The target is L-dopachrome isomerase from unclassified Bacteroidota.

Target sequence: MPLIRIQTNTFIENYGKLSEALTVLASEWLNKPKKYIMVMFMPELSMTMAGNFEPCAFIEFSSISLERSQIKPISIGLTNYISRELNIRSDRIYIEFKNAEAECWSCDGVTFG

Starting minibinder sequence: SLDDKYPMTEEETRERLERFVRWVEAQRGKRSSESLSRIFDKLEPRFLAYAKKAGSPELAAEVEAAFRALRR

In silico complex, binder last:
């Protein structure tokens, strides 16, 4: 059910490493099995922030039953990890958190709600 | 280490290096030399580590030559 979508104007050299790290982190943050976590990368985009092409990222973090108490720690941890791994200043990383309704999320033709 | 779990093969490393070189050339009109240099400083050691784990001194030489050319 969780999805992490990474959109960035910089380069990713090892998708397997980044995907596994984000899956482990999301599993720990959400207390959800790794097998339900999907990670998506959209690198090398034509993106600007503050009118310039310096490294930046827009991250969408979606989950069913995402609690408000979970958001602040995840925001800090995810920002720090992406900043270090992709060499992006933390103030050029946007994260949008999305709490999904279970009936609007499907896997194998079956909704979770 | 996650590098130990997700080793890039020699072929994968070479492909990613070639794509990186093309990507950098497309960035030169958009980014300063200083901005690109910071990216090179972060990625060259990673590519060299991948070449070492692949057991390919030939690939390591290719990585070094590529980054030498990019920094000129």
């Amino acid at each position: 059910m969780p999805l992490i979508r990474i959109q960035t104007n910089t380069f990713i050299e090892n998708y397997g490493k980044l995907s596994e790290a984000l899956t482990v982190l999301a599993s720990e943050w959400l207390n959800k099995p790794k097998k339900y976590i999907m990670v998506m990368f959209m690198p090398e985009l034509s993106m600007t922030m503050a009118g310039n092409f310096e490294p930046c990222a827009f991250i969408e973090f979606s989950s069913i039953s995402l609690e408000r108490s979970q958001i602040k720690p995840i925001s800090i941890g995810l920002t720090n990890y992406i900043s270090r791994e992709l060499n992006i200043r933390s103030d050029r990383i946007y994260i949008e958190f999305k709490n999904a309704e279970a009936e609007c999320w499907s896997c194998d033709g079956v909704t979770f709600g | 280490s996650l590098d130990d779990k997700y080793p890039m093969t020699e072929e994968e490393t070479r492909e990613r290096l070639e794509r990186f070189v093309r990507w950098v050339e497309a960035q030169r009109g958009k980014r300063s030399s200083e901005s690109l240099s910071r990216i090179f400083d972060k990625l060259e050691p990673r590519f060299l580590a991948y070449a070492k784990k692949a057991g390919s001194p030939e690939l390591a030489a290719e990585v070094e030559a590529a980054f030498r050319a990019l920094r000129r």

All structures and binding outcomes here come from computed models of the complex and their scoring, not from measurement.

What happens when the starting design receives F20N/K30R? The pair is predicted to impair binding severely. In the starting binder, Phe20 on helix 1 rests against the target's Phe11, and loop residue Lys30 lies against the target's Phe53. The variant cannot be placed reliably on the target. Trading an aromatic ring for a small polar amide seems more disruptive than exchanging two positive residues, although this pair cannot separate the effects. The starting design remains the current lead.

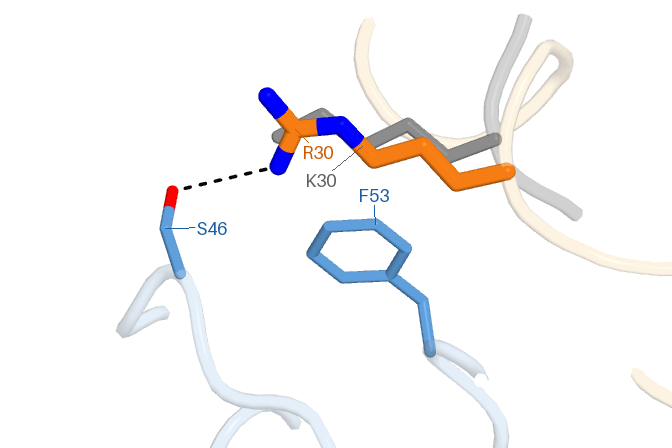
K30R near target Ser46 and Phe53, with the old side chain in gray, the new one in orange and target residues in blue. Only one of the repeated predictions is pictured each time, with dashes for its possible hydrogen bonds; the discussion ignores those that don't recur across predictions.

How does S35H/Y50T, on helix 2, fare? Predicted affinity decreases sharply, and the model finds no dependable binding position. In the current lead, Ser35 hydrogen-bonds to target Glu54, while Tyr50 both hydrogen-bonds to target Glu13 and lies against it. Threonine is probably too short to replace the tyrosine, and histidine may fit poorly in the serine's space.

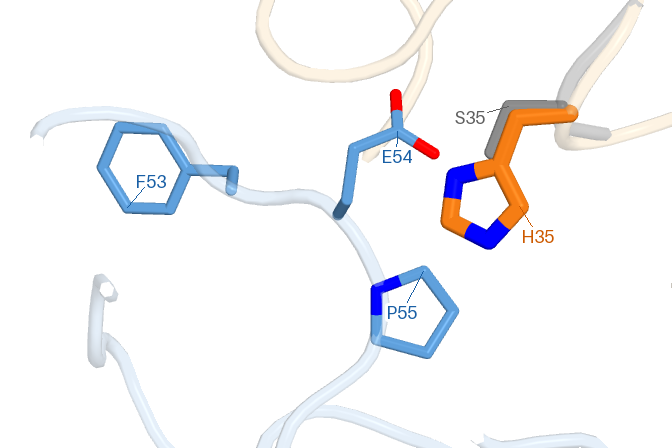
S35H beside target Phe53, Glu54 and Pro55.

What does R16Q/K53R do? It is inferior by the score. Arg16 on binder helix 1 donates a hydrogen bond to the backbone of target Ile12, whereas the shorter glutamine only grazes that region. Binder Leu43 also loses its contact with target Glu13. Since neither lysine nor arginine at binder position 53 engages the target consistently, R16Q is the likelier cause.

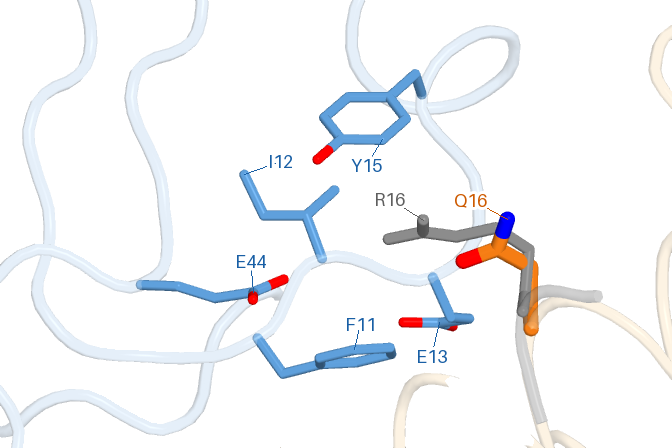
R16Q with target Phe11, Ile12, Glu13, Tyr15 and Glu44.

What follows from K5H/Y6N, in the binder's N-terminal loop? Predicted affinity increases, and this variant becomes the current lead. Lys5 hardly reached target Glu20, but His5 packs against it and forms hydrogen bonds through both backbone and side chain. Asn6 gives up the tyrosine's hydrogen bond to Glu20 and its packing on target Gly16, Lys17 and Glu20.

Nearby, binder Leu2 gains contact with target Leu25 and Tyr81, binder Asp4 bonds to target Asn14, and binder Asp3 loses its salt bridge to target Lys17. The histidine's new bonds plausibly outweigh the losses, though the gain belongs to the pair.

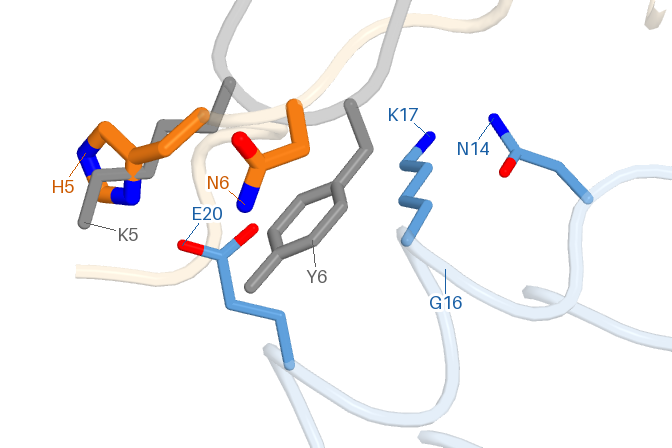
K5H and Y6N near target Asn14, Gly16, Lys17 and Glu20.

How does this lead respond to F20L/S35P? The variant is far inferior by the score. Leu20 still meets target Phe11, but without an aromatic face. Pro35 has no hydroxyl to bond with target Glu54 and may distort helix 2. Even the distant backbone bond from binder His5 to target Glu20 disappears, suggesting that the binder sits differently.

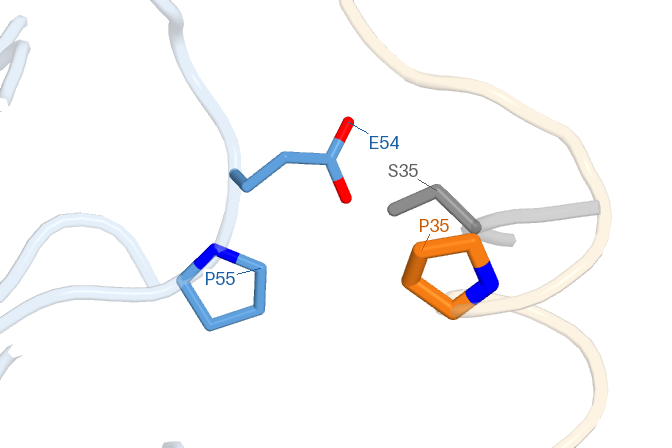
S35P next to target Glu54 and Pro55.

What if two arginines become tyrosines, in R16Y/R38Y? A large decrease in predicted affinity follows, with no trustworthy model of the complex. In the current lead, Arg16 bonds to the backbone of target Ile12 and leans on target Tyr15, while Arg38 forms a salt bridge with target Glu54. Removing two positive charges probably suits this glutamate-rich surface poorly, and the rigid rings may not fit.

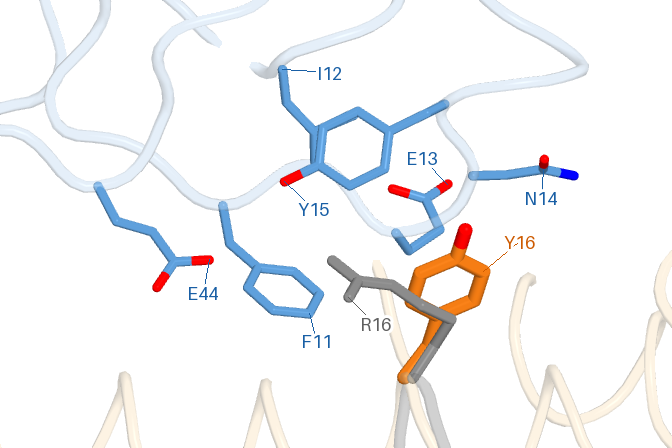
R16Y among target residues Phe11 to Tyr15 and Glu44.

Does the hydrophobic exchange M8L/L43M make a difference? It is predicted to impair binding. Leu8 keeps the loop's contact with target Asn14, and Met43 reaches target Phe11 as well as Glu13. Elsewhere, binder Asn6 gains hydrogen bonds, but Leu2 and Asp4 lose their recently acquired contacts, and Asp3 approaches the similarly charged target Glu85. That loop rearrangement may cost more than the extra packing provides.

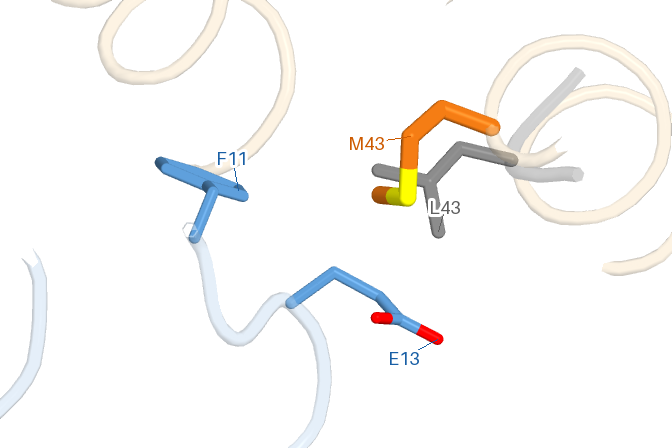
L43M alongside target Phe11 and Glu13.

What comes of N6Y/R31M? The pair is predicted to improve binding and is carried forward, along with His5, as the current lead. Where Asn6 only brushed target Glu20, the restored Tyr6 rests on target Gly16. In the loop between the helices, Arg31 had bonded to the backbone of target Asn9 and Phe53; Met31 instead packs against target Asn9 and Pro55.

Binder Ser32 now hydrogen-bonds to target Glu54, and binder Ser35 touches Pro55, although Leu2 and Asp4 again lose the contacts they had gained. A flexible nonpolar side chain beside the proline ring may seat the loop so that its serines engage better.

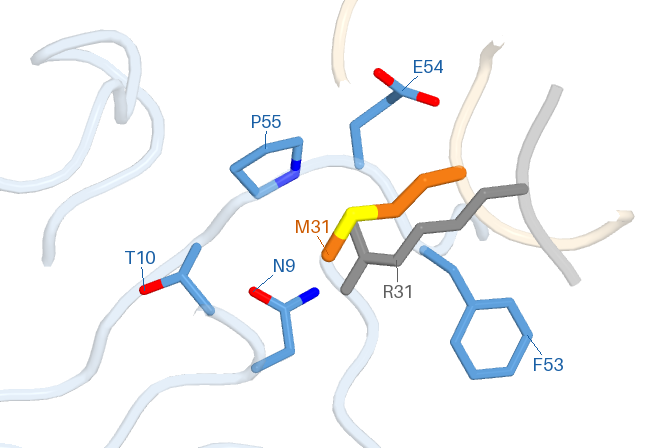
R31M with target Asn9, Thr10, Phe53, Glu54 and Pro55.

How does helix 1 take F20I/W23R? Predicted affinity decreases steeply. Ile20 still touches target Phe11, but Trp23 had spanned target Thr10, Phe11 and Glu44, and Arg23 retains only Glu44, now with a salt bridge. Binder Arg19 also leaves Phe11, and binder Arg16 shifts its backbone partner from target Ile12 to Glu13. A new charge pair apparently cannot replace broad aromatic coverage.

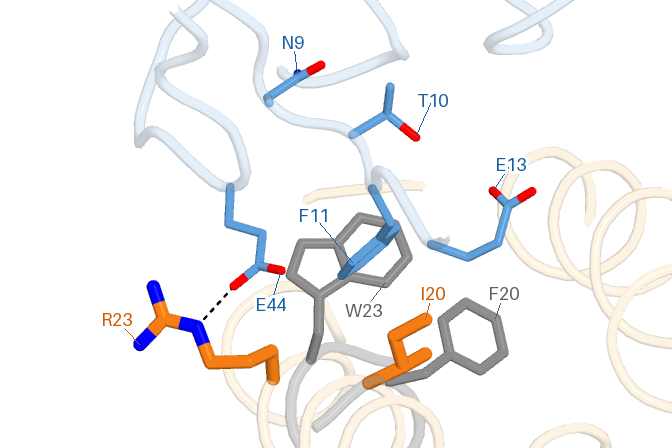
F20I and W23R facing target Asn9, Thr10, Phe11, Glu13 and Glu44.

What is the effect of K30R/K53R? Predicted affinity is essentially unchanged, so the current lead stays. Arg30 lies against target Phe53 as the lysine did, and binder position 53 still has no lasting contact. Both substitutions appear tolerated, which strengthens the case against their earlier partners, F20N and R16Q.

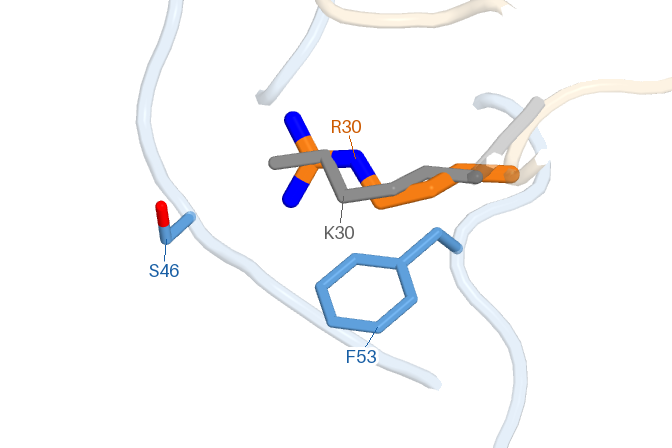
K30R beside target Ser46 and Phe53.

And what about K30R/F40Y? It is about level by the score and is not adopted. Arg30 again preserves the contact with target Phe53, while neither ring at position 40 of binder helix 2 steadily meets the target. The added hydroxyl seems to have no target partner to gain.

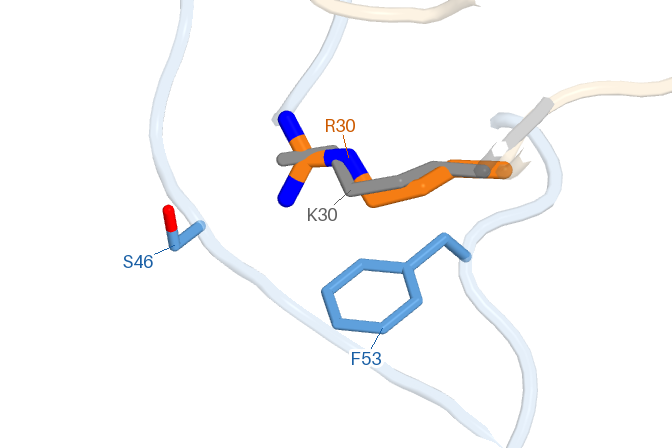
The K30R substitution, with target Ser46 and Phe53 nearby.

Where does S35D/L43F leave the design? It is predicted to impair binding greatly. Ser35 had donated a hydrogen bond to target Glu54; aspartate puts a negative charge beside that carboxylate, and binder Ser32 loses a bond to it too. Phe43 adds contact with target Phe11, but binder Phe47 comes away from target Glu13. Charge repulsion is a likely cause, perhaps compounded by crowding from the new ring.

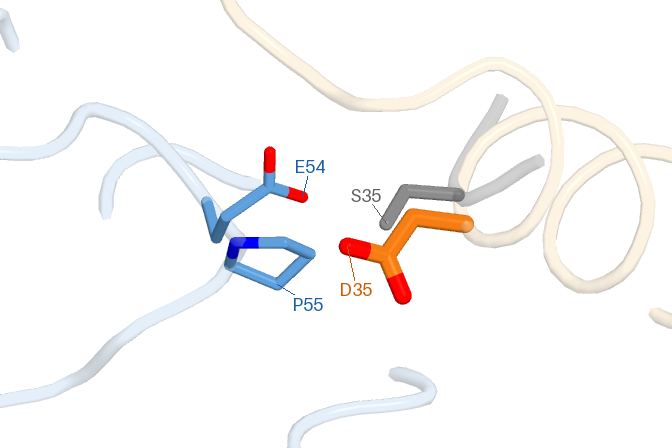
S35D near target Glu54 and Pro55.

How does Y6S/L43K compare with the current lead? By the score, it is inferior. Lys43 forms a salt bridge with target Glu13 and bonds to the backbone of target Phe11, but binder Tyr50 moves from Glu13 to target Asn14. The small Ser6 also loses the tyrosine's contact with target Gly16. The lysine may simply displace an existing partner of Glu13 while the loop loses packing.

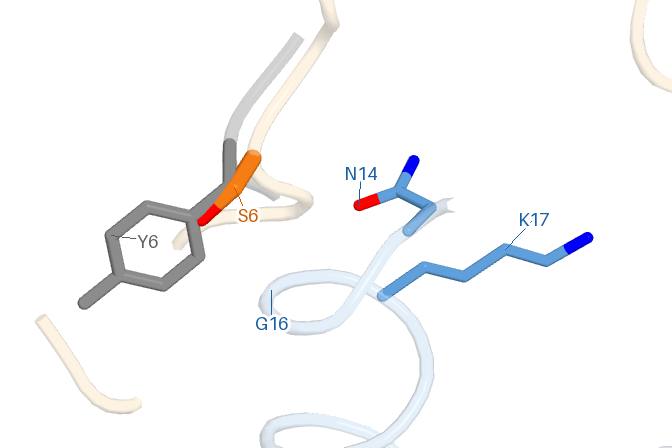
Y6S with target Asn14, Gly16 and Lys17.

What happens with D3H/R16M? Predicted affinity decreases markedly, and no convincing bound arrangement emerges. Asp3 has no stable target contact in the current lead, whereas Arg16 lies on target Phe11 and bonds to the backbone of target Ile12. Methionine offers a long side chain but neither the charge nor the hydrogen-bond donor, so suspicion falls mainly on position 16.

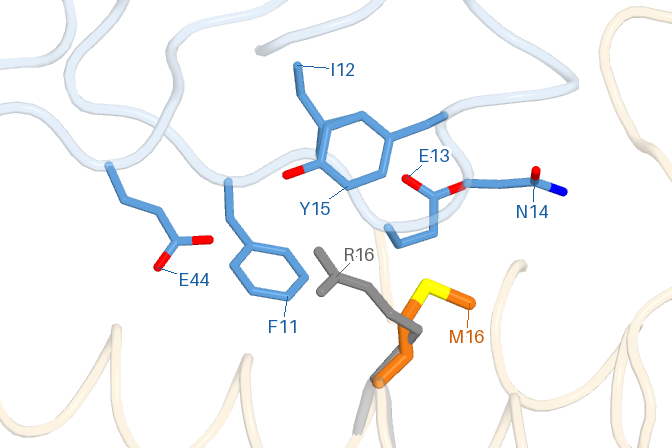
R16M, with the variant overlaid on the earlier design's pose, near target Phe11 to Tyr15 and Glu44.

What does K30R/M31R do in the connecting loop? This variant is much inferior by the score. Arg30 keeps its contact with target Phe53, and Arg31 hydrogen-bonds to target Asn9 while touching target Pro55. However, binder Ser32 loses its bonds to target Glu54, and binder Ser35 parts from Pro55. Because K30R appeared neutral before, the result points to Met31 as valuable, probably through how it positions its neighbors.

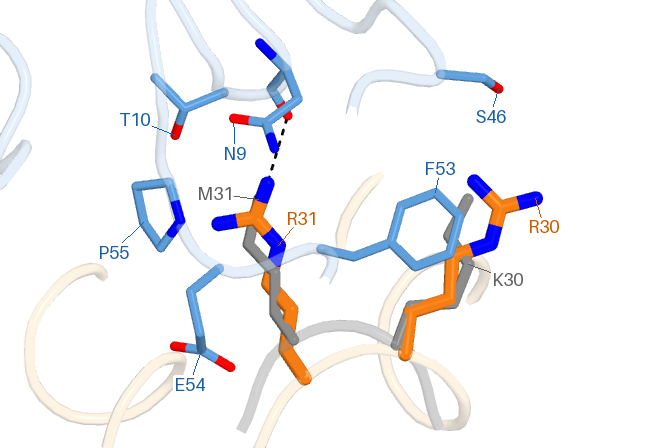
K30R and M31R with target Asn9, Thr10, Ser46 and Phe53 to Pro55.

How does Y6K/F20R turn out? It is predicted to impair binding heavily, leaving the binder's placement uncertain. Two rings, Tyr6 against target Gly16 and Phe20 against target Phe11, give way to flexible, charged side chains. Every variant replacing Phe20 has fared badly, consistent with a need for its ring, although each carried a second substitution.

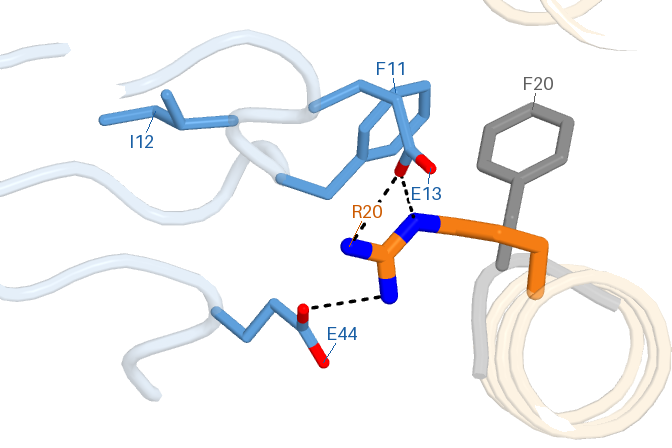
F20R near target Phe11, Ile12, Glu13 and Glu44.

What results from H5Y/W23L? There is a large decrease in predicted affinity, and the complex cannot be modelled with confidence. Leucine is hydrophobic but probably too small to cover target Thr10, Phe11 and Glu44 as Trp23 does. Tyrosine may also fail to reproduce the bond from binder His5 to target Glu20.

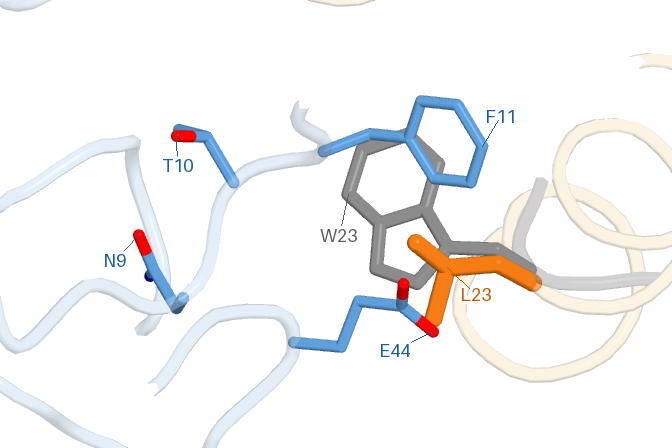
W23L, with the variant overlaid on the earlier design's pose, beside target Asn9, Thr10, Phe11 and Glu44.

The best design overall is the one produced by N6Y/R31M. With Tyr6 restored, it differs from the start only by K5H/R31M. Its predicted affinity is higher than the starting design's, and its interface is modelled with confidence.

Final sequence: SLDDHYPMTEEETRERLERFVRWVEAQRGKMSSESLSRIFDKLEPRFLAYAKKAGSPELAAEVEAAFRALRR

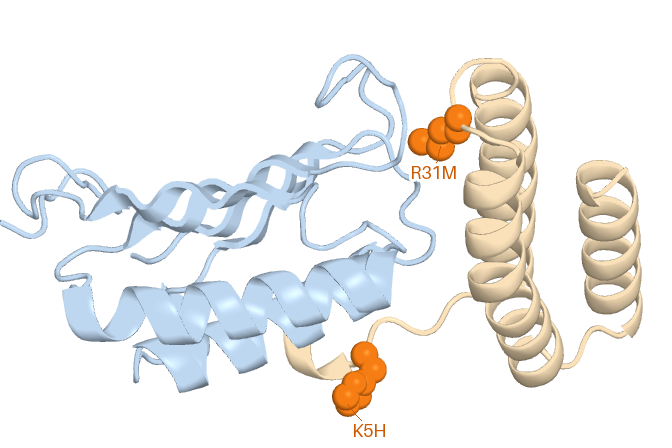
The whole final complex, with the target in pale blue, the binder in pale orange and the side chains that differ from the start as orange spheres.

Against this target, the predictions favor large aromatic side chains around target Phe11, supplied by binder Phe20 and Trp23. Beside them, binder Arg16 bonds to the backbone of target Ile12, and binder Arg19 pairs with target Glu44. On helix 2, they favor keeping Leu43, Phe47 and Tyr50 around target Glu13, with Arg46 bridging to both Glu13 and target Glu85.

Near target Glu54 and Pro55, the preferred binder arrangement is a nonpolar Met31 with small hydrogen-bond donors at Ser32 and Ser35. Binder position 30 accepts lysine or arginine against target Phe53. In the N-terminal loop, the favored design has His5 bonding to target Glu20 and Tyr6 covering target Gly16.

Since the substitutions came in pairs, single-position rules remain inferences. Still, the predictions argue against replacing the central aromatics or Arg16, placing an acid beside target Glu54, and adding a contact at the expense of those that neighboring residues already make.